Q: The target is an anti-sigma factor antagonist from Amycolatopsis: MLERRGESGPRLRVRTGRPVPAVVVVHVDGEIDAMTSPELEAVVREAAAALPEVLVLDVHDVRFCGASGVGVLLRARDLVAAAGGTLRLAGAPAAVRRPLEVLGLAGEFETCTRAVVTLPAPRRPVEYDVWDAGFR

The starting binder is a nanobody, numbered sequentially along its chain: QVQLVETGGGLVQAGGSLRLSCAASGNDYTFLIAGWFRQAPGKQRELVAAIFGNGDTFYADSVKGRFTISRDNTKGSVYLQMNSLKPEDTAVYYCAAQFRFPDGSIRLYWGRGTQVTVSS

Backbone model:
Amino acid sequence: MLERRGESGPRLRVRTGRPVPAVVVVHVDGEIDAMTSPELEAVVREAAAALPEVLVLDVHDVRFCGASGVGVLLRARDLVAAAGGTLRLAGAPAAVRRPLEVLGLAGEFETCTRAVVTLPAPRRPVEYDVWDAGFR
Amino acid sequence: QVQLVETGGGLVQAGGSLRLSCAASGNDYTFLIAGWFRQAPGKQRELVAAIFGNGDTFYADSVKGRFTISRDNTKGSVYLQMNSLKPEDTAVYYCAAQFRFPDGSIRLYWGRGTQVTVSS
Repeated sequence: MLERRGESGPRLRVRTGRPVPAVVVVHVDGEIDAMTSPELEAVVREAAAALPEVLVLDVHDVRFCGASGVGVLLRARDLVAAAGGTLRLAGAPAAVRRPLEVLGLAGEFETCTRAVVTLPAPRRPVEYDVWDAGFR
Repeated sequence: QVQLVETGGGLVQAGGSLRLSCAASGNDYTFLIAGWFRQAPGKQRELVAAIFGNGDTFYADSVKGRFTISRDNTKGSVYLQMNSLKPEDTAVYYCAAQFRFPDGSIRLYWGRGTQVTVSS
């Protein structure tokens, strides 16, 4: 946790977008561990409070997900479900899939591809860039 | 059938306080989440605060420390206590809530809104 944090920005970068009214996308870039988990949980809580039908957690750019990160994913799923929505994981790389498999949790998440999230507007794929978000 | 009715809006001087209430009709549902949203003229509706069924809360940065959301579990009403009001808090405030019904369906309801005007 060395120089990279102080030089080029945070070890976790989280961006939120709302491509269509029913869908909120939370894009996660970097490492999910005990130190970064509180930031991710706060963003997910805000996204769930915006009352989406589906919250997509796009984990395509996650490079590390430790045990605390798996815990965050489970709590995020439960929070969104408690609010009446559905959480879906998009683009899970080996860094996310392997911890889930090891813990016997691979089947605990609904998944989607990044393109599938465009249901009401199929002509516009879900691009999780900065065009809609107050990133910090 | 649920109807959400907001009350408590009005005109107040800057620095003052108001308490908004959101009453839900009926009682054949499980409360999941409620929130207050606001919309100023010419602007997009924004989330102000929310309260989850387990009591967890969320506040927008612009209102943290000044606004408090709460729920009376007995009456089922949701409140927004607004202190230290500023002219930029002027907006129509909407209550929204999501409930689970006995048939398993989940439905979102919006109130009609209540005007809050903060004069300088």

A: Every structure and binding effect here, however believable, is computed rather than measured.

Q: How does the first trial, Asp56→Leu in the binder's CDR2, fare?

A: It ranks higher and becomes the baseline. Asp56 forms a salt bridge with target Arg45, whereas leucine lies against both Arg45 and Leu79. In this design, the nonpolar contact seems to outweigh the lost charge pair.

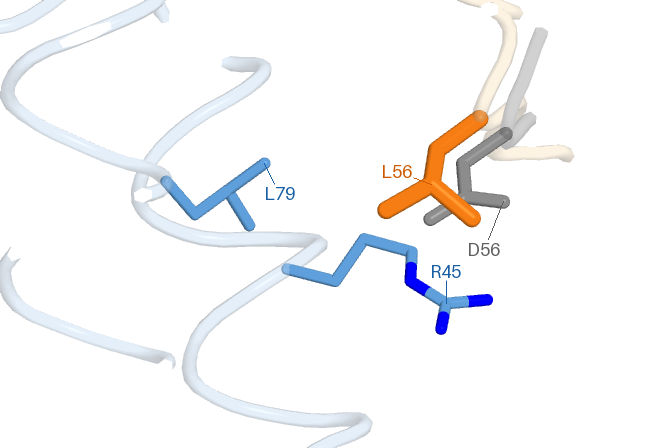
Asp56→Leu, with the old side chain gray, the new one orange, and target Arg45 and Leu79 blue. The close-ups each come from a single predicted structure, whose polar contacts are dashed; the text goes by what most predictions agree on, which may be fewer bonds.

Q: What about Ala34→Met in CDR1?

A: It ranks lower, so alanine stays. Neither side chain makes lasting contact with the target, leaving the drop unexplained.

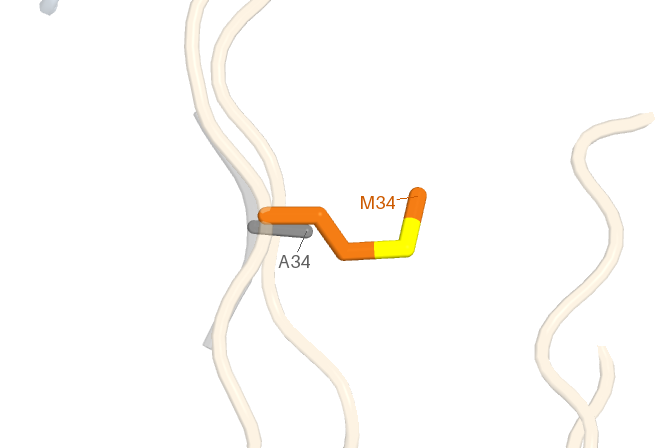
Ala34→Met, with no target residue near enough to draw.

Q: And Phe58→Ala in CDR2?

A: That is predicted to be very harmful and is dropped. The ring rests on target Glu46 and Ala49, while alanine meets Arg45 and Glu46. Despite some new contacts elsewhere, the binder loses packing on target Ala83 and Gly84, and its Asp61 approaches the like-charged Glu46. Both effects may contribute.

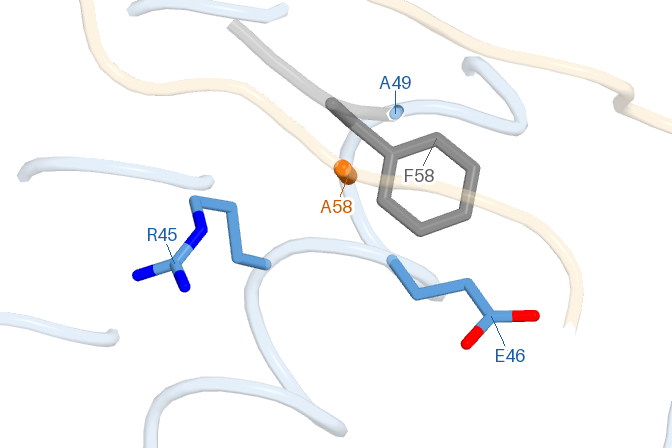
Phe58→Ala beside target Arg45, Glu46 and Ala49.

Q: What does Phe52→Trp do in the same loop?

A: It comes out ahead in the prediction and joins the baseline. Tryptophan keeps phenylalanine's contacts with target Arg45, Ala48, Ala49, Leu79 and Ala83, adds Ala82, and hydrogen-bonds to the Leu79 backbone. The small alanines probably leave room for a broader ring, which also brings a donor that phenylalanine lacks.

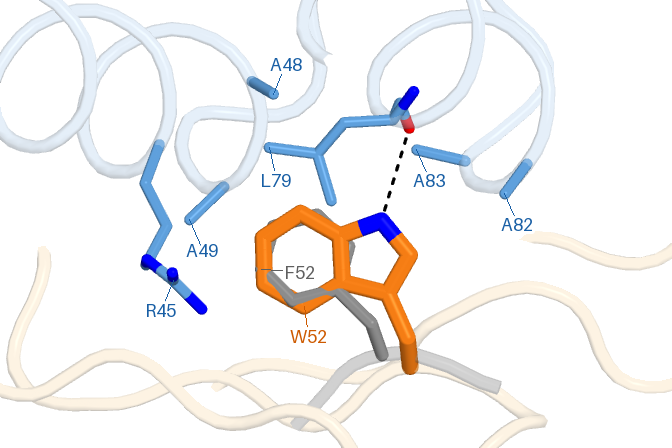
Phe52→Trp among target Arg45, Ala48, Ala49, Leu79, Ala82 and Ala83.

Q: With Trp52 present, how does Phe58→Ala go?

A: It ranks far lower, and Phe58 stays. Of the ring's contacts with target Arg45, Glu46 and Ala49, alanine retains only Arg45. Again, binder Asp61 nears target Glu46, and binder Leu32 leaves target Ala83.

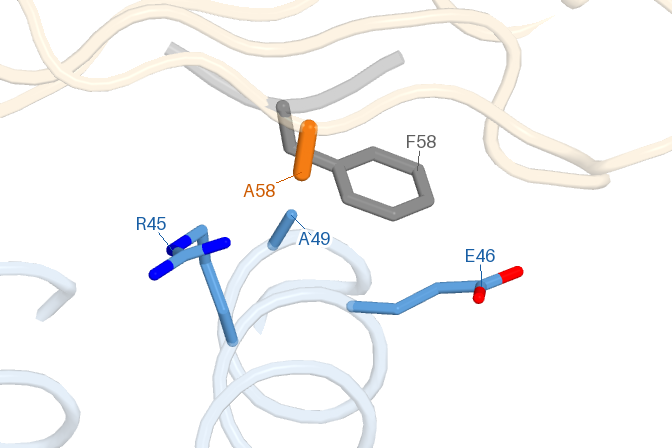
Phe58→Ala near target Arg45, Glu46 and Ala49.

Q: What happens with Leu108→Ile in CDR3?

A: The variant is less likely to bind, by the model, and is set aside. Isoleucine sits against target Leu51, which leucine only grazes, and binder Thr57 gains a backbone hydrogen bond to target Arg45. However, binder Gln98 loses its bond to the target's Ala83 backbone, which may cost more.

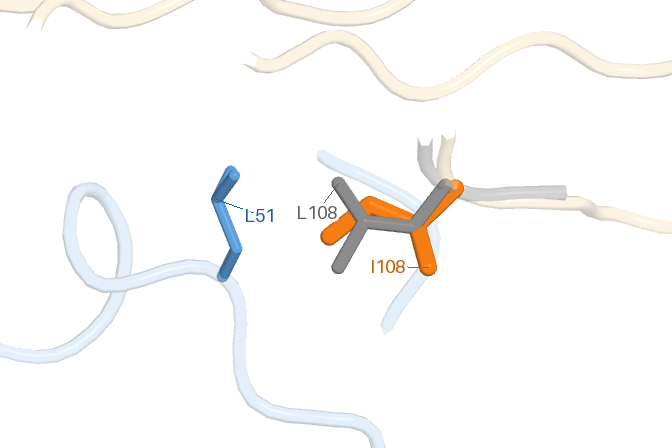
Leu108→Ile next to target Leu51.

Q: And Leu56→Val in CDR2?

A: It ranks about level, so the baseline keeps leucine. Both touch target Leu79, suggesting that a shorter nonpolar side chain serves equally well.

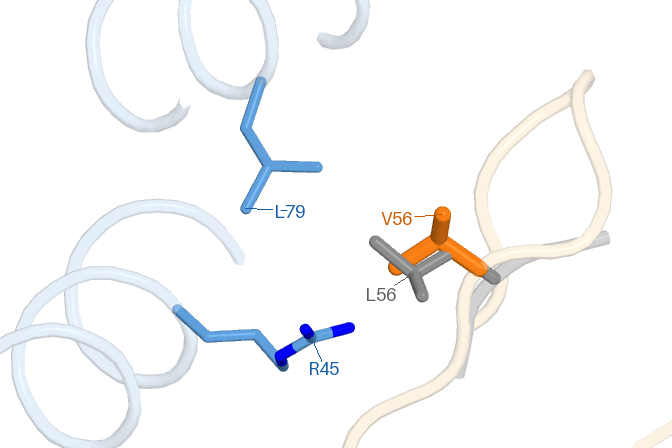
Leu56→Val beside target Arg45 and Leu79.

Q: How about Ile33→Thr in CDR1?

A: It falls far behind in the prediction and is dropped. Ile33 lies against target Leu51 and Ala83, but the variant cannot be placed reliably on the target. A smaller, more polar side chain plausibly covers that nonpolar patch poorly.

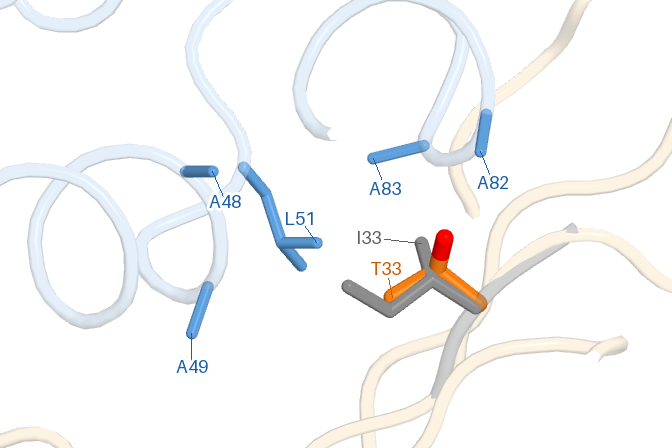
Ile33→Thr overlaid on the earlier pose, with target Ala48, Ala49, Leu51, Ala82 and Ala83.

Q: What comes of Ile33→Glu/Thr57→Trp, spanning CDR1 and CDR2?

A: The pair ranks far lower, with no dependable binding arrangement, and neither change is kept. Glutamate would put a charge against target Leu51 and Ala83, while tryptophan adds bulk where threonine just brushes target Arg45. Either could be responsible.

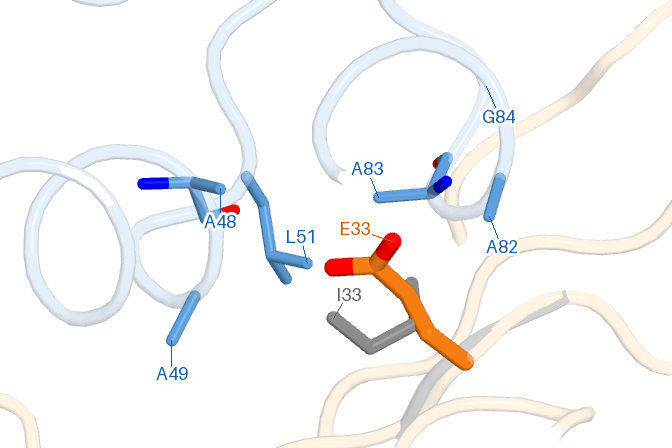
Ile33→Glu overlaid on the earlier pose, with target residues including Leu51, Ala83 and Gly84.

Q: And Leu56→Ile/Phe58→Trp, both in CDR2?

A: Together they are predicted to be very harmful, so the baseline stands. Ile56 keeps target Leu79 and adds Arg45, while Trp58 meets target Arg45, Glu46 and Ala49 just as phenylalanine does. These contacts neither explain the loss nor single out one change.

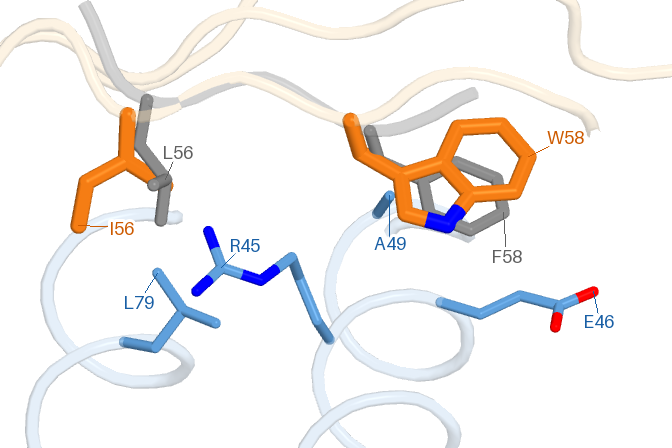
Leu56→Ile/Phe58→Trp with target Arg45, Glu46, Ala49 and Leu79.

Q: What about Leu56→Ile/Gln98→Tyr, in CDR2 and CDR3?

A: By the model, this variant is far less likely to bind, and it is discarded. In the baseline, Leu56 touches target Leu79 and Gln98 hydrogen-bonds to the target's Ala83 backbone. The variant's placement is too uncertain to say what replaces those contacts. Ile56 appears in both of these pairs, so tyrosine cannot simply take the blame.

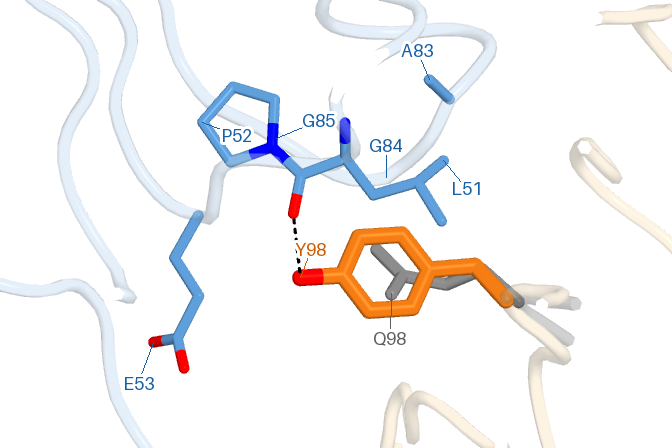
Gln98→Tyr near target Leu51, Pro52, Glu53, Ala83, Gly84 and Gly85.

Q: How does Leu108→Tyr do in CDR3?

A: It ranks far lower and is not kept. Tyrosine turns a glancing contact with target Leu51 into a fuller one, but the binder shifts on the target. As with isoleucine here, closer packing on Leu51 seems to come at a price elsewhere.

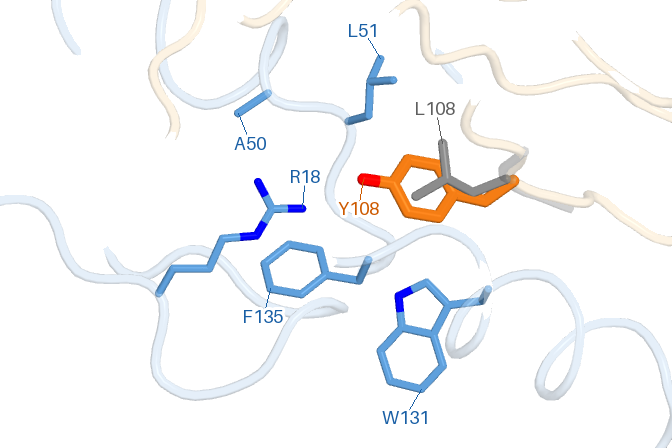
Leu108→Tyr, with the old binder overlaid on the new pose, near target Arg18, Ala50, Leu51, Trp131 and Phe135.

Q: What about Phe58→Ala/Gln98→Arg, in CDR2 and CDR3?

A: The pair is predicted to be helpful and becomes the baseline. Where Gln98 bonds only to the target's Ala83 backbone, Arg98 hydrogen-bonds to the backbones of Leu51, Pro52 and Ala83 and lies against Leu51 and Gly84. Its length and several donors likely let it bridge the two target loops.

Ala58 still gives up target Glu46 and Ala49, and binder Asp61 still approaches Glu46. Since Phe58→Ala alone ranks far lower on the same baseline, the credit goes to Arg98.

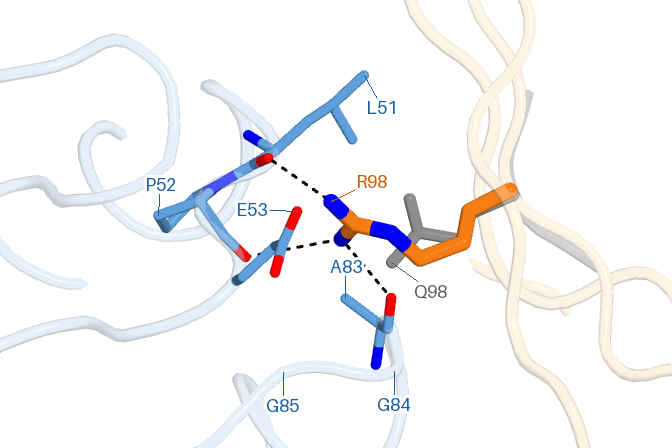
Gln98→Arg among target Leu51, Pro52, Glu53, Ala83, Gly84 and Gly85.

Q: From there, what does Leu56→Phe do?

A: It is predicted to be harmless but no real gain, so leucine stays. The ring touches the same target residues, Arg45 and Leu79, and its extra size finds no new partner.

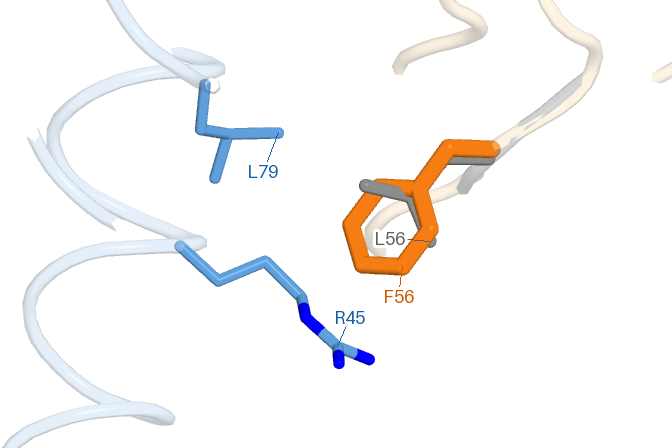
Leu56→Phe beside target Arg45 and Leu79.

Q: And Leu56→Asp, restoring the starting residue?

A: It comes out about even in the prediction, and leucine remains. Aspartate only skims target Arg45 and Leu79, without leucine's packing or the original salt bridge. Position 56 may matter less now that the surrounding interface has changed.

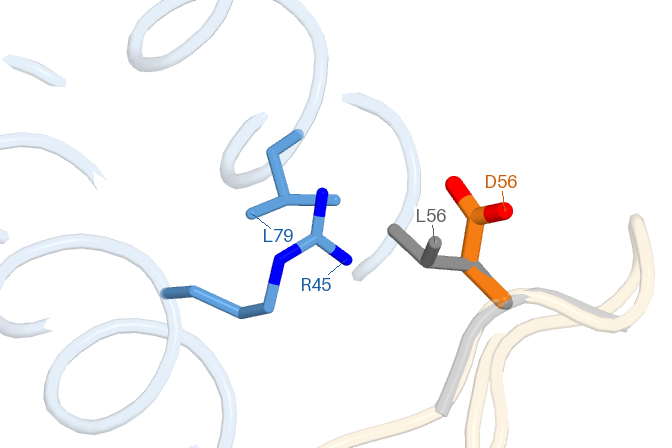
Leu56→Asp beside target Arg45 and Leu79.

Q: What happens with Ala50→Trp in the binder's CDR2?

A: It ranks far lower and is dropped. The binder's alanine sits directly against target Ala49, and with tryptophan no reliable complex emerges. There is probably no room for so large a ring.

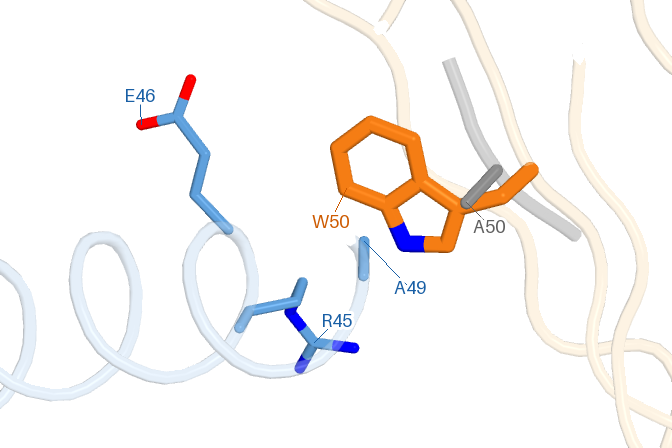
Binder Ala50→Trp near target Arg45, Glu46 and Ala49.

Q: How about Ile106→Met in CDR3?

A: The ranking is essentially unchanged, so isoleucine stays. Both side chains rest on target Gly84. Binder Trp52 gains contact with target Arg45 while binder Arg98 loses its packing on target Leu51, perhaps an even trade.

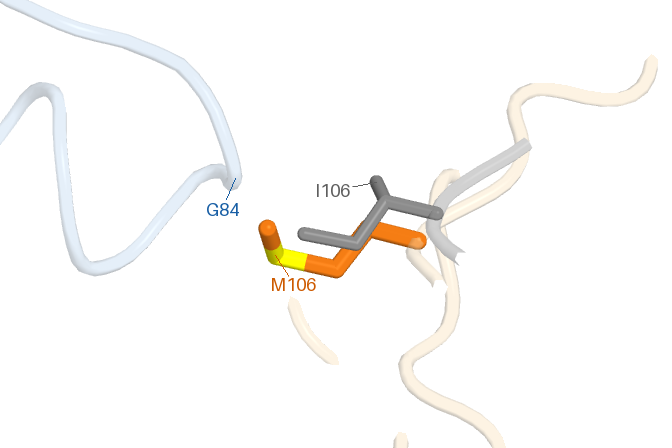
Ile106→Met next to target Gly84.

Q: And Thr57→Val/Ala96→Leu, in CDR2 and CDR3?

A: The pair comes out behind in the prediction and is not kept. Valine, like threonine, hardly reaches target Arg45. Leu96 meets target Leu51 more fully than alanine does, and binder Trp110 picks up target Phe135. The added contacts do not account for the decline, and neither change is tested alone.

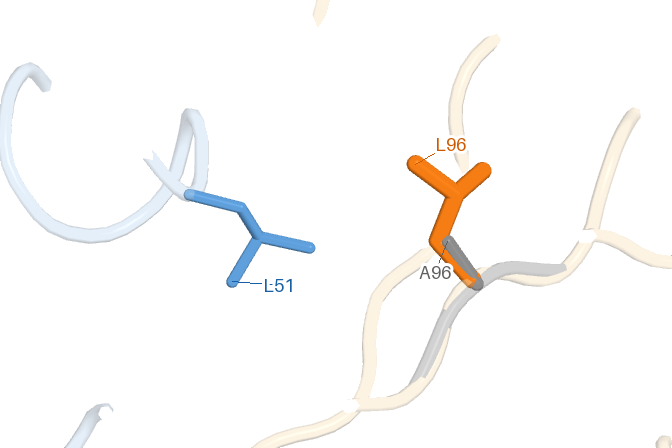
Ala96→Leu near target Leu51, with the old binder overlaid on the new pose.

Q: Which design is best overall?

A: The one carrying Phe52→Trp/Asp56→Leu/Phe58→Ala/Gln98→Arg. It ranks far higher than the start, and its interface is predicted with confidence.

Its sequence is: QVQLVETGGGLVQAGGSLRLSCAASGNDYTFLIAGWFRQAPGKQRELVAAIWGNGLTAYADSVKGRFTISRDNTKGSVYLQMNSLKPEDTAVYYCAARFRFPDGSIRLYWGRGTQVTVSS

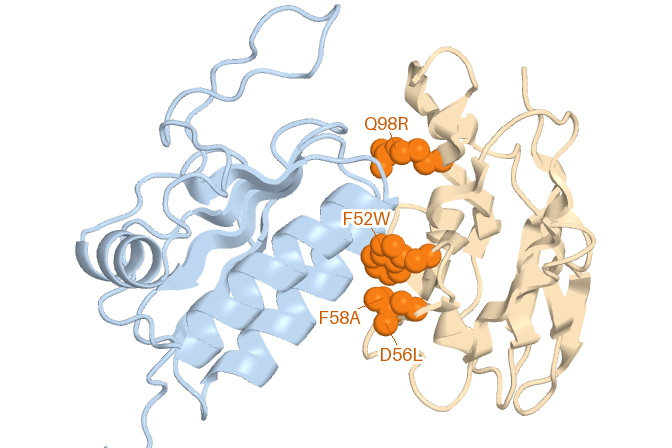
The final complex, with the target pale blue, the binder pale orange, and side chains that differ from the start as orange spheres.

Q: What does this target want from a binder?

A: The predictions favor nonpolar cover for its alanine-rich helical surface, plus hydrogen bonds to its exposed backbone. On the binder, that means tryptophan at 52, spanning both helices, and arginine at 98, linking the neighboring loops. They also favor keeping nonpolar Ile33 against target Leu51 and Ala83, and the binder's small Ala50 against target Ala49. Binder Leu32, Phe37 and Leu47 add packing, though no trial changes them.

Binder position 56 tolerates several side chains, and 106 accepts isoleucine or methionine. At 58, phenylalanine ranks far above alanine alongside Gln98, and it is untested alongside Arg98, so the final alanine should not be read as a preference.

The predictions argue against a polar residue at binder position 33, bulk at 50, methionine at 34, and isoleucine or tyrosine at 108, where extra contact with target Leu51 comes with a lower ranking.